# Editing a nanobody against a BetR domain protein

The target was a BetR domain protein from Eubacteriales, and the sequence used may be just one domain of it.

Target sequence: MNGLLLKSKITSEGMSIKDVIYKLKMQGIHISRTAFYRKMYGDSEFDRKEIMAIVNVLDLQDSDIMNIFFAEKVS

Starting nanobody (VHH): EVQLVESGGRLVRTGGSLRLSCAASGFTSSLSAMGWFRQAPGKEREVVAAILIRPGIATHASFVKGRFTISRDNAKNTVYLQMNSLKPEDTAVYYCAARDSLLASSAGLVDYWGQGTQVTVSS

Here is the predicted structure of the unmutated complex.
């Protein structure tokens, strides 16, 4: 996944990684800060429930999802 | 190495339907996403639809939403693009694309491209 784009989207929404983790917790998704960074930078992968919750927390559109997970080139 | 082979591109009339197929062969167990791009003459290639294989999320560009549907056969490494209500502006070469989790594509870049299949929509 493109972790830099994900972090950029989080920042553009006025949130920190800590804020995102808190909002995920409110949706029943428990992930440590360390695990979140490892998944964001590709050391492991978010599971289905985690991805769906991230999409929901950040209100990602299909274009955002494709740019983060399926880009032709870095822009 | 992975190879992607598209099929199904042809001439259809406005309002018609068409289904594209893309078969992936080779070392496919680490593929993390598959999808479709298109390129019309004189335009940049653009993403049309993608499936994130893990976790199985299908996404579509806004200009095709409600008309095109991407799907995947879980038993085969094959993705489909069902194209309905076709318009002349859908005329393009359609490319299958895939992302491999084992390659240094941590930026979410496409790692493999098919050769493309021509779709032409006449009025």
């Amino acid at each position: 996944m493109n972790g830099l784009l994900l972090k950029s989207k989080i920042t553009s929404e006025g949130m920190s990684i800590k804020d995102v983790i808190y909002k995920l917790k409110m949706q029943g998704i428990h992930i440590s800060r360390t695990a979140f960074y490892r998944k964001m930078y590709g050391d492991s992968e978010f599971d289905r429930k985690e991805i769906m919750a991230i999409v929901n927390v950040l209100d990602l559109q299909d274009s955002d999802i494709m740019n983060i997970f399926f880009a032709e080139k870095v822009s | 190495e992975v190879q992607l082979v598209e099929s199904g591109g042809r001439l259809v009339r406005t309002g018609g339907s068409l289904r594209l197929s893309c078969a992936a062969s080779g070392f496919t167990s680490s593929l993390s996403a598959m999808g479709w791009f298109r390129q019309a003459p004189g335009k940049e290639r653009e993403v049309v639809a993608a499936i994130l294989i893990r976790p199985g999320i299908a996404t579509h560009a806004s200009f095709v939403k409600g008309r095109f549907t991407i799907s995947r056969d879980n038993a085969k490494n094959t993705v489909y693009l069902q194209m309905n209500s076709l318009k002349p502006e859908d005329t393009a070469v359609y490319y299958c694309a895939a992302r491999d989790s084992l390659l240094a594509s941590s930026a979410g870049l496409v790692d493999y491209w098919g050769q493309g299949t021509q779709v032409t929509v006449s009025s």

The target site took in helical residues such as Arg48, Ile51, Met52, Asp62, Met66 and Phe69, along with loops at the N terminus, from Glu45 to Asp47 and from Phe70 to Val74. Both chains are numbered sequentially, without an antibody scheme.

Every structure, gain, loss and tie described here was computed rather than measured. The starting nanobody, which could not be placed on the target with confidence, served as the first best design so far.

1. The first candidate combined Met34Ile in the binder's CDR1 loop with Arg99Met, Ser106Tyr and Ala107Ser in CDR3. Its predicted grip on the target was looser than before. The edits removed a positive charge and added an aromatic ring, but neither design had a reliable pose, so contacts could not explain the loss.

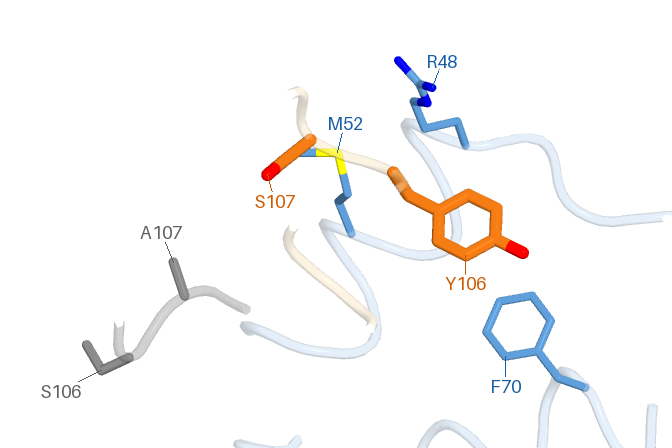
Ser106Tyr and Ala107Ser are shown with target Arg48, Met52 and Phe70, with old side chains gray, new ones orange and target residues blue. Only one of the repeated predictions is pictured each time, with dashes for its possible hydrogen bonds; the text goes by what most predictions agree on, which may be fewer bonds.

2. With Gly35Tyr in CDR1 and Ala98Gly, Ser101Arg and Ala107Val in CDR3, the binder was expected to underperform the best design so far. Most of these edits added bulk, though the pose stayed uncertain and none could be singled out as the cause.

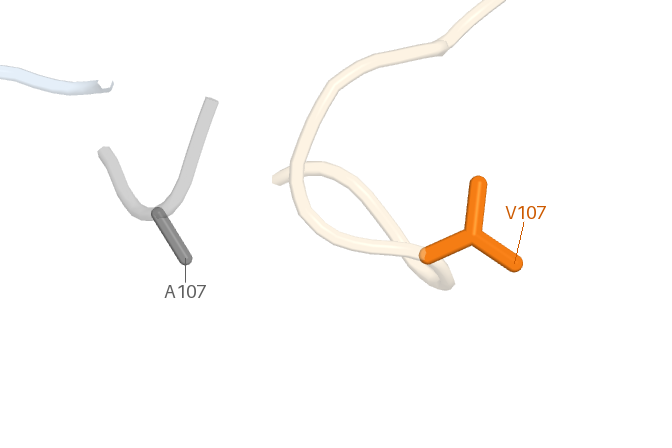
Ala107Val is shown with no target residue close enough to draw.

3. Arg54Glu and Pro55Ser in CDR2, together with Ser106Thr and Val110Leu in CDR3, were predicted to weaken the complex. CDR2 had a charge reversed and a rigid proline removed, but there were no dependable contacts to show which change mattered.

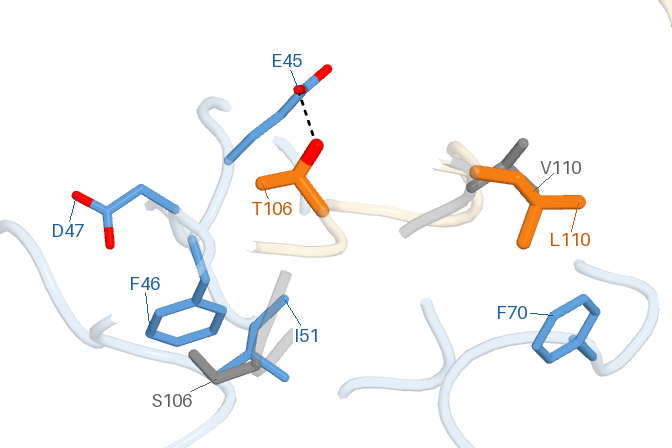
Val110Leu and Ser106Thr appear with target Glu45, Phe46, Asp47, Ile51 and Phe70.

4. For this binder, Ala33Met in CDR1 plus Arg99Val, Ala107Tyr and Leu109Val in CDR3 hindered modelled binding. Two alanines gave way to much larger side chains, and the nanobody still found no clear position on the target.

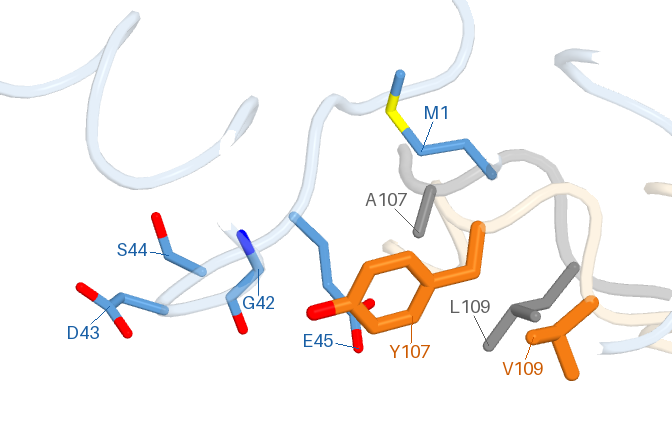
Ala107Tyr and Leu109Val appear with target Met1 and Gly42 through Glu45.

5. The Ala107Gly candidate's computed grip was about the same as before. Removing this methyl group should make CDR3 more flexible, but the pose remained unresolved and the edit was not kept.

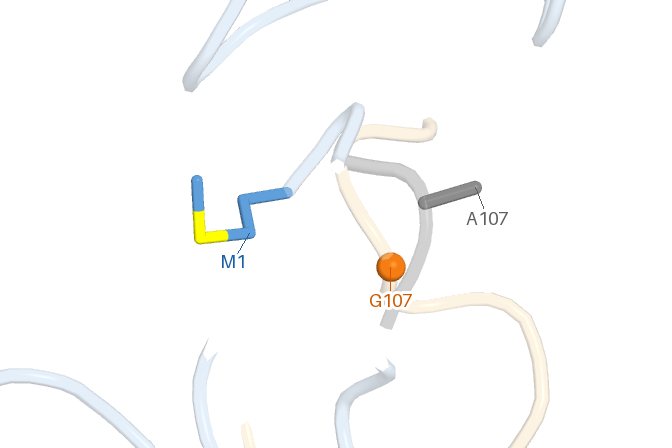
Ala107Gly is shown with target Met1.

6. Carrying Ile53Thr and Pro55Ser in CDR2 and Leu109Asp and Val110Leu in CDR3, the binder was predicted to fall short of the best design so far. Two hydrophobic side chains became polar or charged. Without a trustworthy pose, it was unclear whether that caused the drop.

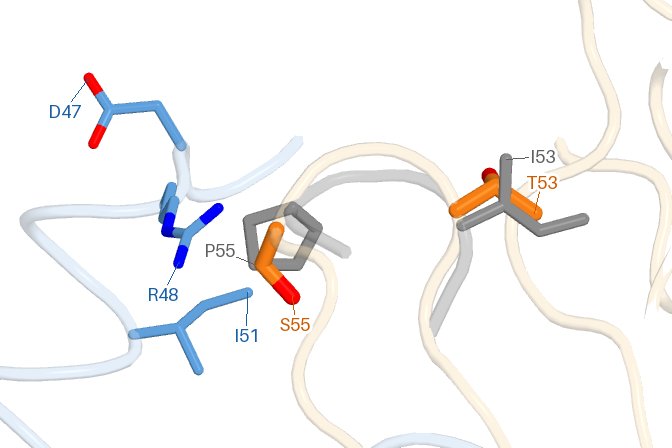
Pro55Ser and Ile53Thr are drawn with target Asp47, Arg48 and Ile51.

7. Thr59Trp in CDR2, with Arg99Val, Ala107His and Gly108Trp in CDR3, was expected to weaken the complex. Tryptophan needs a lot of room, especially in place of glycine, but the placement was too uncertain to identify any clash.

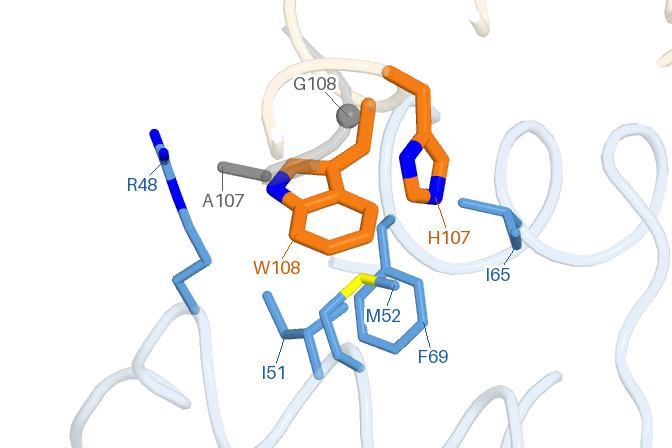
Gly108Trp and Ala107His appear with target Arg48, Ile51, Met52, Ile65 and Phe69.

8. Ala107Leu in CDR3 was binding-neutral in the predictions. This candidate could be placed on the target, with the leucine just brushing target Met1, Asn2 and Gly42. Such glancing contact probably buried too little of the side chain to help, and the edit was dropped.

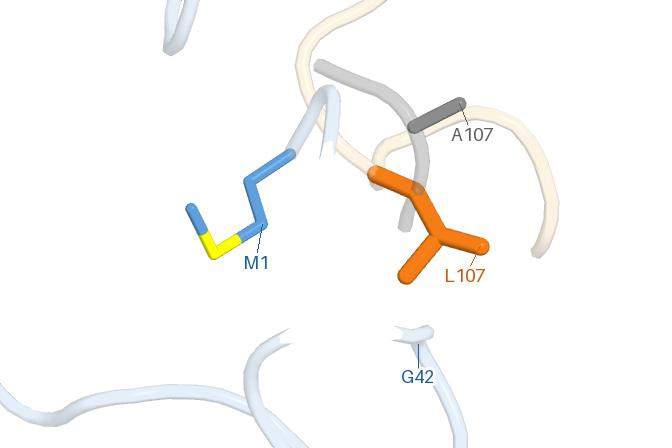
Ala107Leu is shown with target Met1 and Gly42.

9. The Ile57Tyr candidate's predicted grip was looser than that of the starting design. This CDR2 position may suit a branched aliphatic side chain better than a larger ring with a polar tip, although neither pose was firm enough to show why.

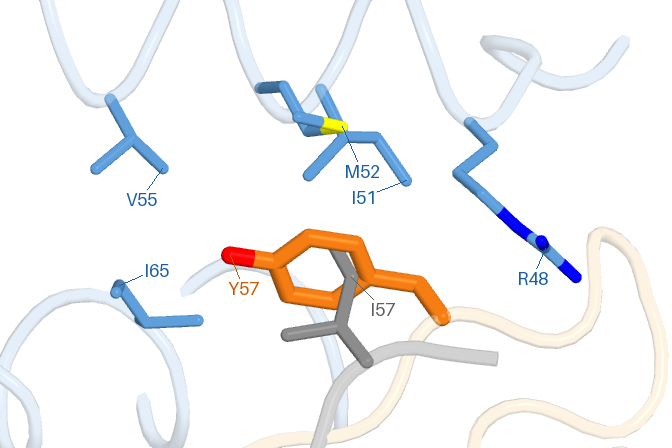
Ile57Tyr is drawn with target Arg48, Ile51, Met52, Val55 and Ile65.

10. With Arg54Pro in CDR2, the binder was expected to track the best design so far closely. A defined pose emerged, in which the proline rested against target Arg48. That contact brought no computed advantage, so the starting design stayed.

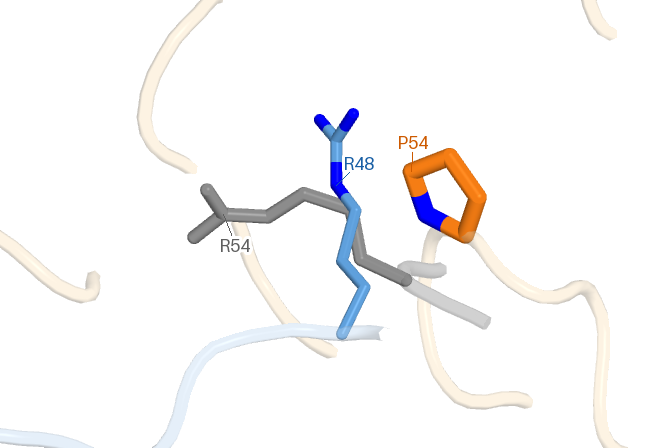
Arg54Pro is shown with target Arg48.

11. Ser106Val in CDR3 was predicted to leave the strength of the complex about unchanged. The candidate could be placed, but its valine made no lasting contact with the target, so the added hydrophobic surface apparently went unused.

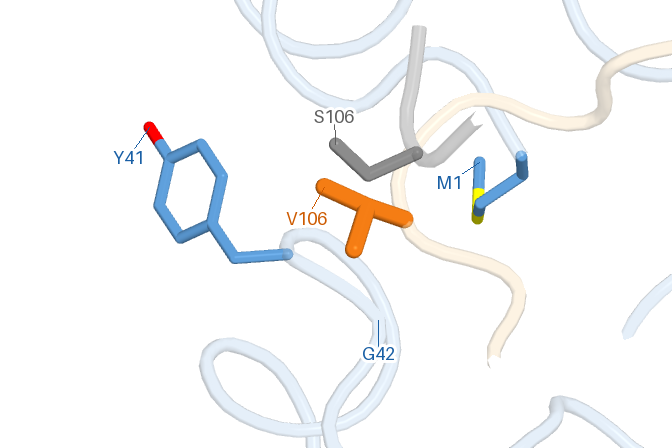
Ser106Val appears with target Met1, Tyr41 and Gly42.

12. For this binder, Ser106Ile was neutral for computed binding. The pose was uncertain with either residue, and isoleucine, one carbon larger than valine, likewise offered nothing over serine.

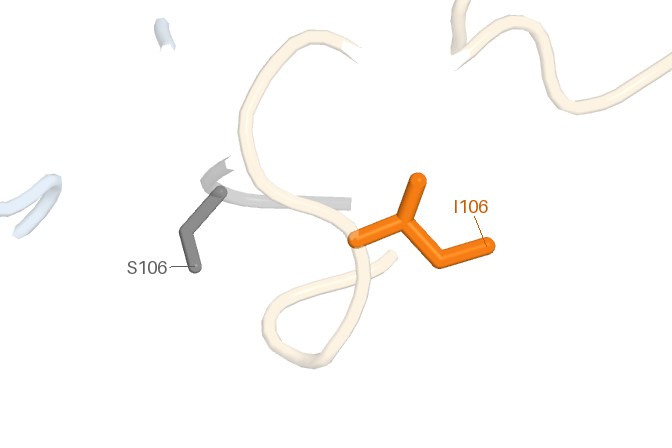
Ser106Ile is shown with no target residue within drawing distance.

13. The Arg54Gly candidate's predicted grip was far tighter than before, and it became the best design so far. The nanobody now had a defined pose, yet the glycine only grazed target Arg48, too little to explain the gain directly. Proline had also removed the arginine without helping, so losing the charge was probably not enough. Glycine's flexibility may have let CDR2 settle while the binder's rigid Pro55 sat next door.

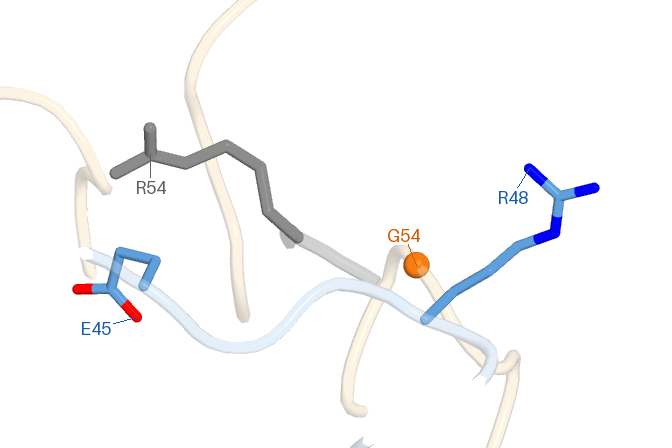
Arg54Gly is drawn with target Glu45 and Arg48.

14. With Pro55Gln and Ala58Lys in CDR2 and Ala107Gly and Leu109Ala in CDR3, the binder was expected to outbind the best design so far, and all four edits were carried forward. Pro55 had lain against target Arg48, Ile51 and Met52. Gln55, with its polar amide, hydrogen-bonded to target Glu45 and the Phe46 backbone and nestled against Asp47, Arg48 and Ile51, while its own backbone bonded to Arg48. Lys58, like the alanine before it, only skimmed target Asp62. The backbone hydrogen bond from binder position 107 moved from target Met1 to Asn2, and Leu109's packing against target Lys73 and Val74 gave way to light contact along Ala71 to Val74. Elsewhere, the binder's Gly56 backbone gained a hydrogen bond to target Arg48, its Ile57 met target Ile51, and its Arg99 bonded to the target's Phe69 backbone. Gln55 was a plausible contributor, but the gain belonged to the edits as a group.

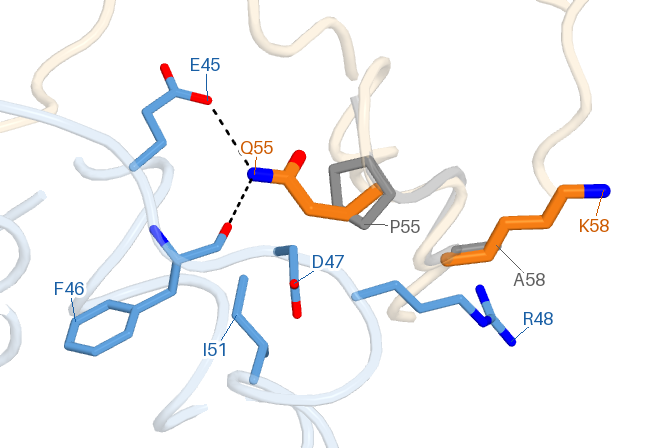
Pro55Gln and Ala58Lys appear with target Glu45, Phe46, Asp47, Arg48 and Ile51.

15. Ser106Met was expected to leave the complex about as stable as before. Serine had made only faint contact with target Val74, and the longer methionine did no more, so serine stayed.

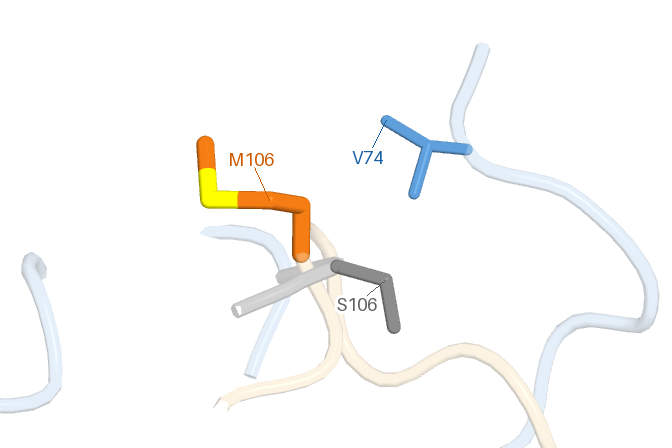
Ser106Met is shown with target Val74.

16. For this binder, Leu52Val in CDR2 greatly hindered predicted binding. Leucine had pressed against target Phe69, and with valine the nanobody could no longer be placed reliably. Valine is shorter and branches closer to the backbone, so it may have failed to reach the ring despite being hydrophobic too.

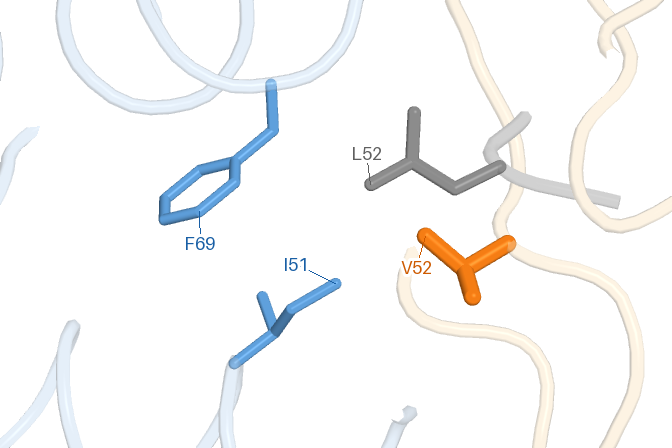
Leu52Val is drawn with target Ile51 and Phe69.

17. The next candidate combined Leu52His with Ala97Val, Gly108Ile and Val110Ile in CDR3. Its modelled grip was far looser, and the defined pose was lost. Beforehand, Leu52 had sat against target Phe69, and Ala97 and Val110 against target Phe70. Val110 had also shared a backbone hydrogen bond with target Ala71, while Gly108 lightly touched that stretch and target Met1. A polar histidine and extra bulk may have disrupted the fit around the phenylalanines, but the effects could not be separated.

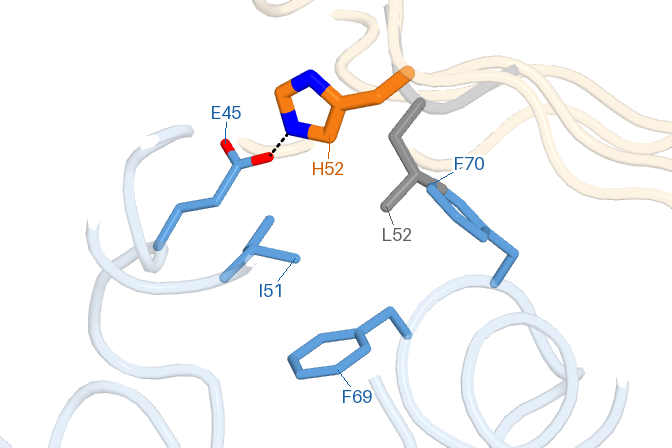
Leu52His appears with target Glu45, Ile51, Phe69 and Phe70.

18. With Gly54Arg, which restored the original residue, the binder was predicted to outbind the best design so far, and the edit was kept. Glycine by now had no persistent target contact, whereas arginine formed a salt bridge with target Glu45. The binder's framework Val47 also gained contact with target Phe70. Removing this arginine had helped greatly in candidate 13, so its value seemed to depend on its surroundings. Perhaps the intervening edits, which included the neighbouring Pro55Gln, let it reach the acidic side chain.

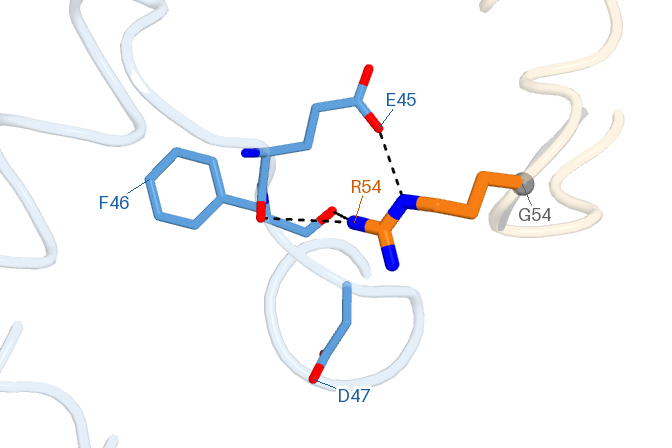
Gly54Arg is shown with target Glu45, Phe46 and Asp47.

19. Ser106Asp was expected to make little difference to the strength of the complex. Serine had no stable target contact in this design, and aspartate merely brushed target Met1 and Val74 without forming a salt bridge. The edit was not kept.

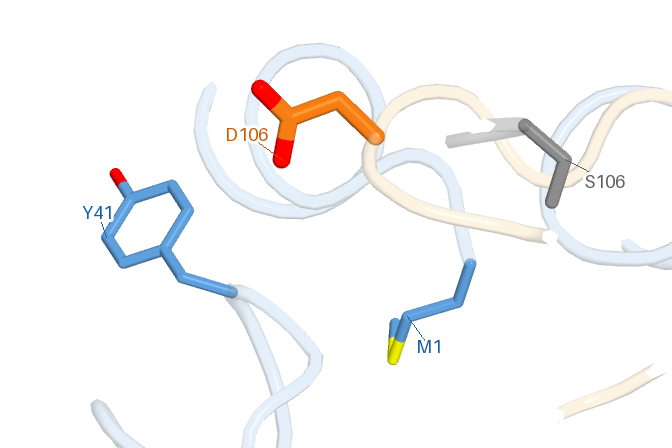
Ser106Asp is drawn with target Met1 and Tyr41.

The best design overall was candidate 18, with a confidently modelled interface and far better predicted binding than the start. Because position 54 returned to arginine, it differed from the starting nanobody only by Pro55Gln, Ala58Lys, Ala107Gly and Leu109Ala.

Final sequence: EVQLVESGGRLVRTGGSLRLSCAASGFTSSLSAMGWFRQAPGKEREVVAAILIRQGIKTHASFVKGRFTISRDNAKNTVYLQMNSLKPEDTAVYYCAARDSLLASSGGAVDYWGQGTQVTVSS

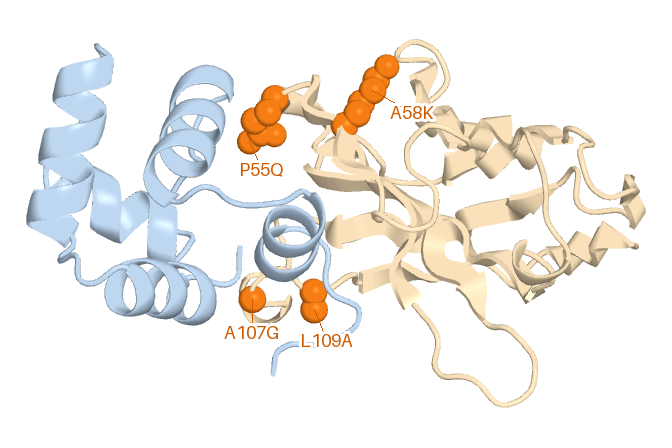
The whole final complex is shown with the target pale blue, the binder pale orange and the side chains that differ from the start as orange spheres.

For this target, the predictions favored a close hydrophobic fit around its Phe69 and Phe70. The binder's Leu52 and Arg99 met Phe69, while its Ala33, Phe37, Val47, Ala50, Ala97 and Val110 gathered around Phe70. Binder Gly108 and Val110 held the target's Phe70 to Ala71 stretch through backbone hydrogen bonds, and binder Ile57 and Thr59 covered the helical surface.

Around that core, they favored polar partners. Binder Arg54 paired with target Glu45, framework Arg45 paired with target Glu72, and binder Gln55 and Gly56 supplied hydrogen bonds around target Phe46 and Arg48. Arginine beat glycine at position 54 only once the other four edits were present.

The predictions argued against shortening binder Leu52 to valine and, at least in the starting design, against tyrosine at position 57. Added bulk at binder positions 97, 108 and 110 was suspect, though it was only tried alongside other edits. Position 106 offered little to gain, since every single edit there, hydrophobic or charged, left predicted binding about the same.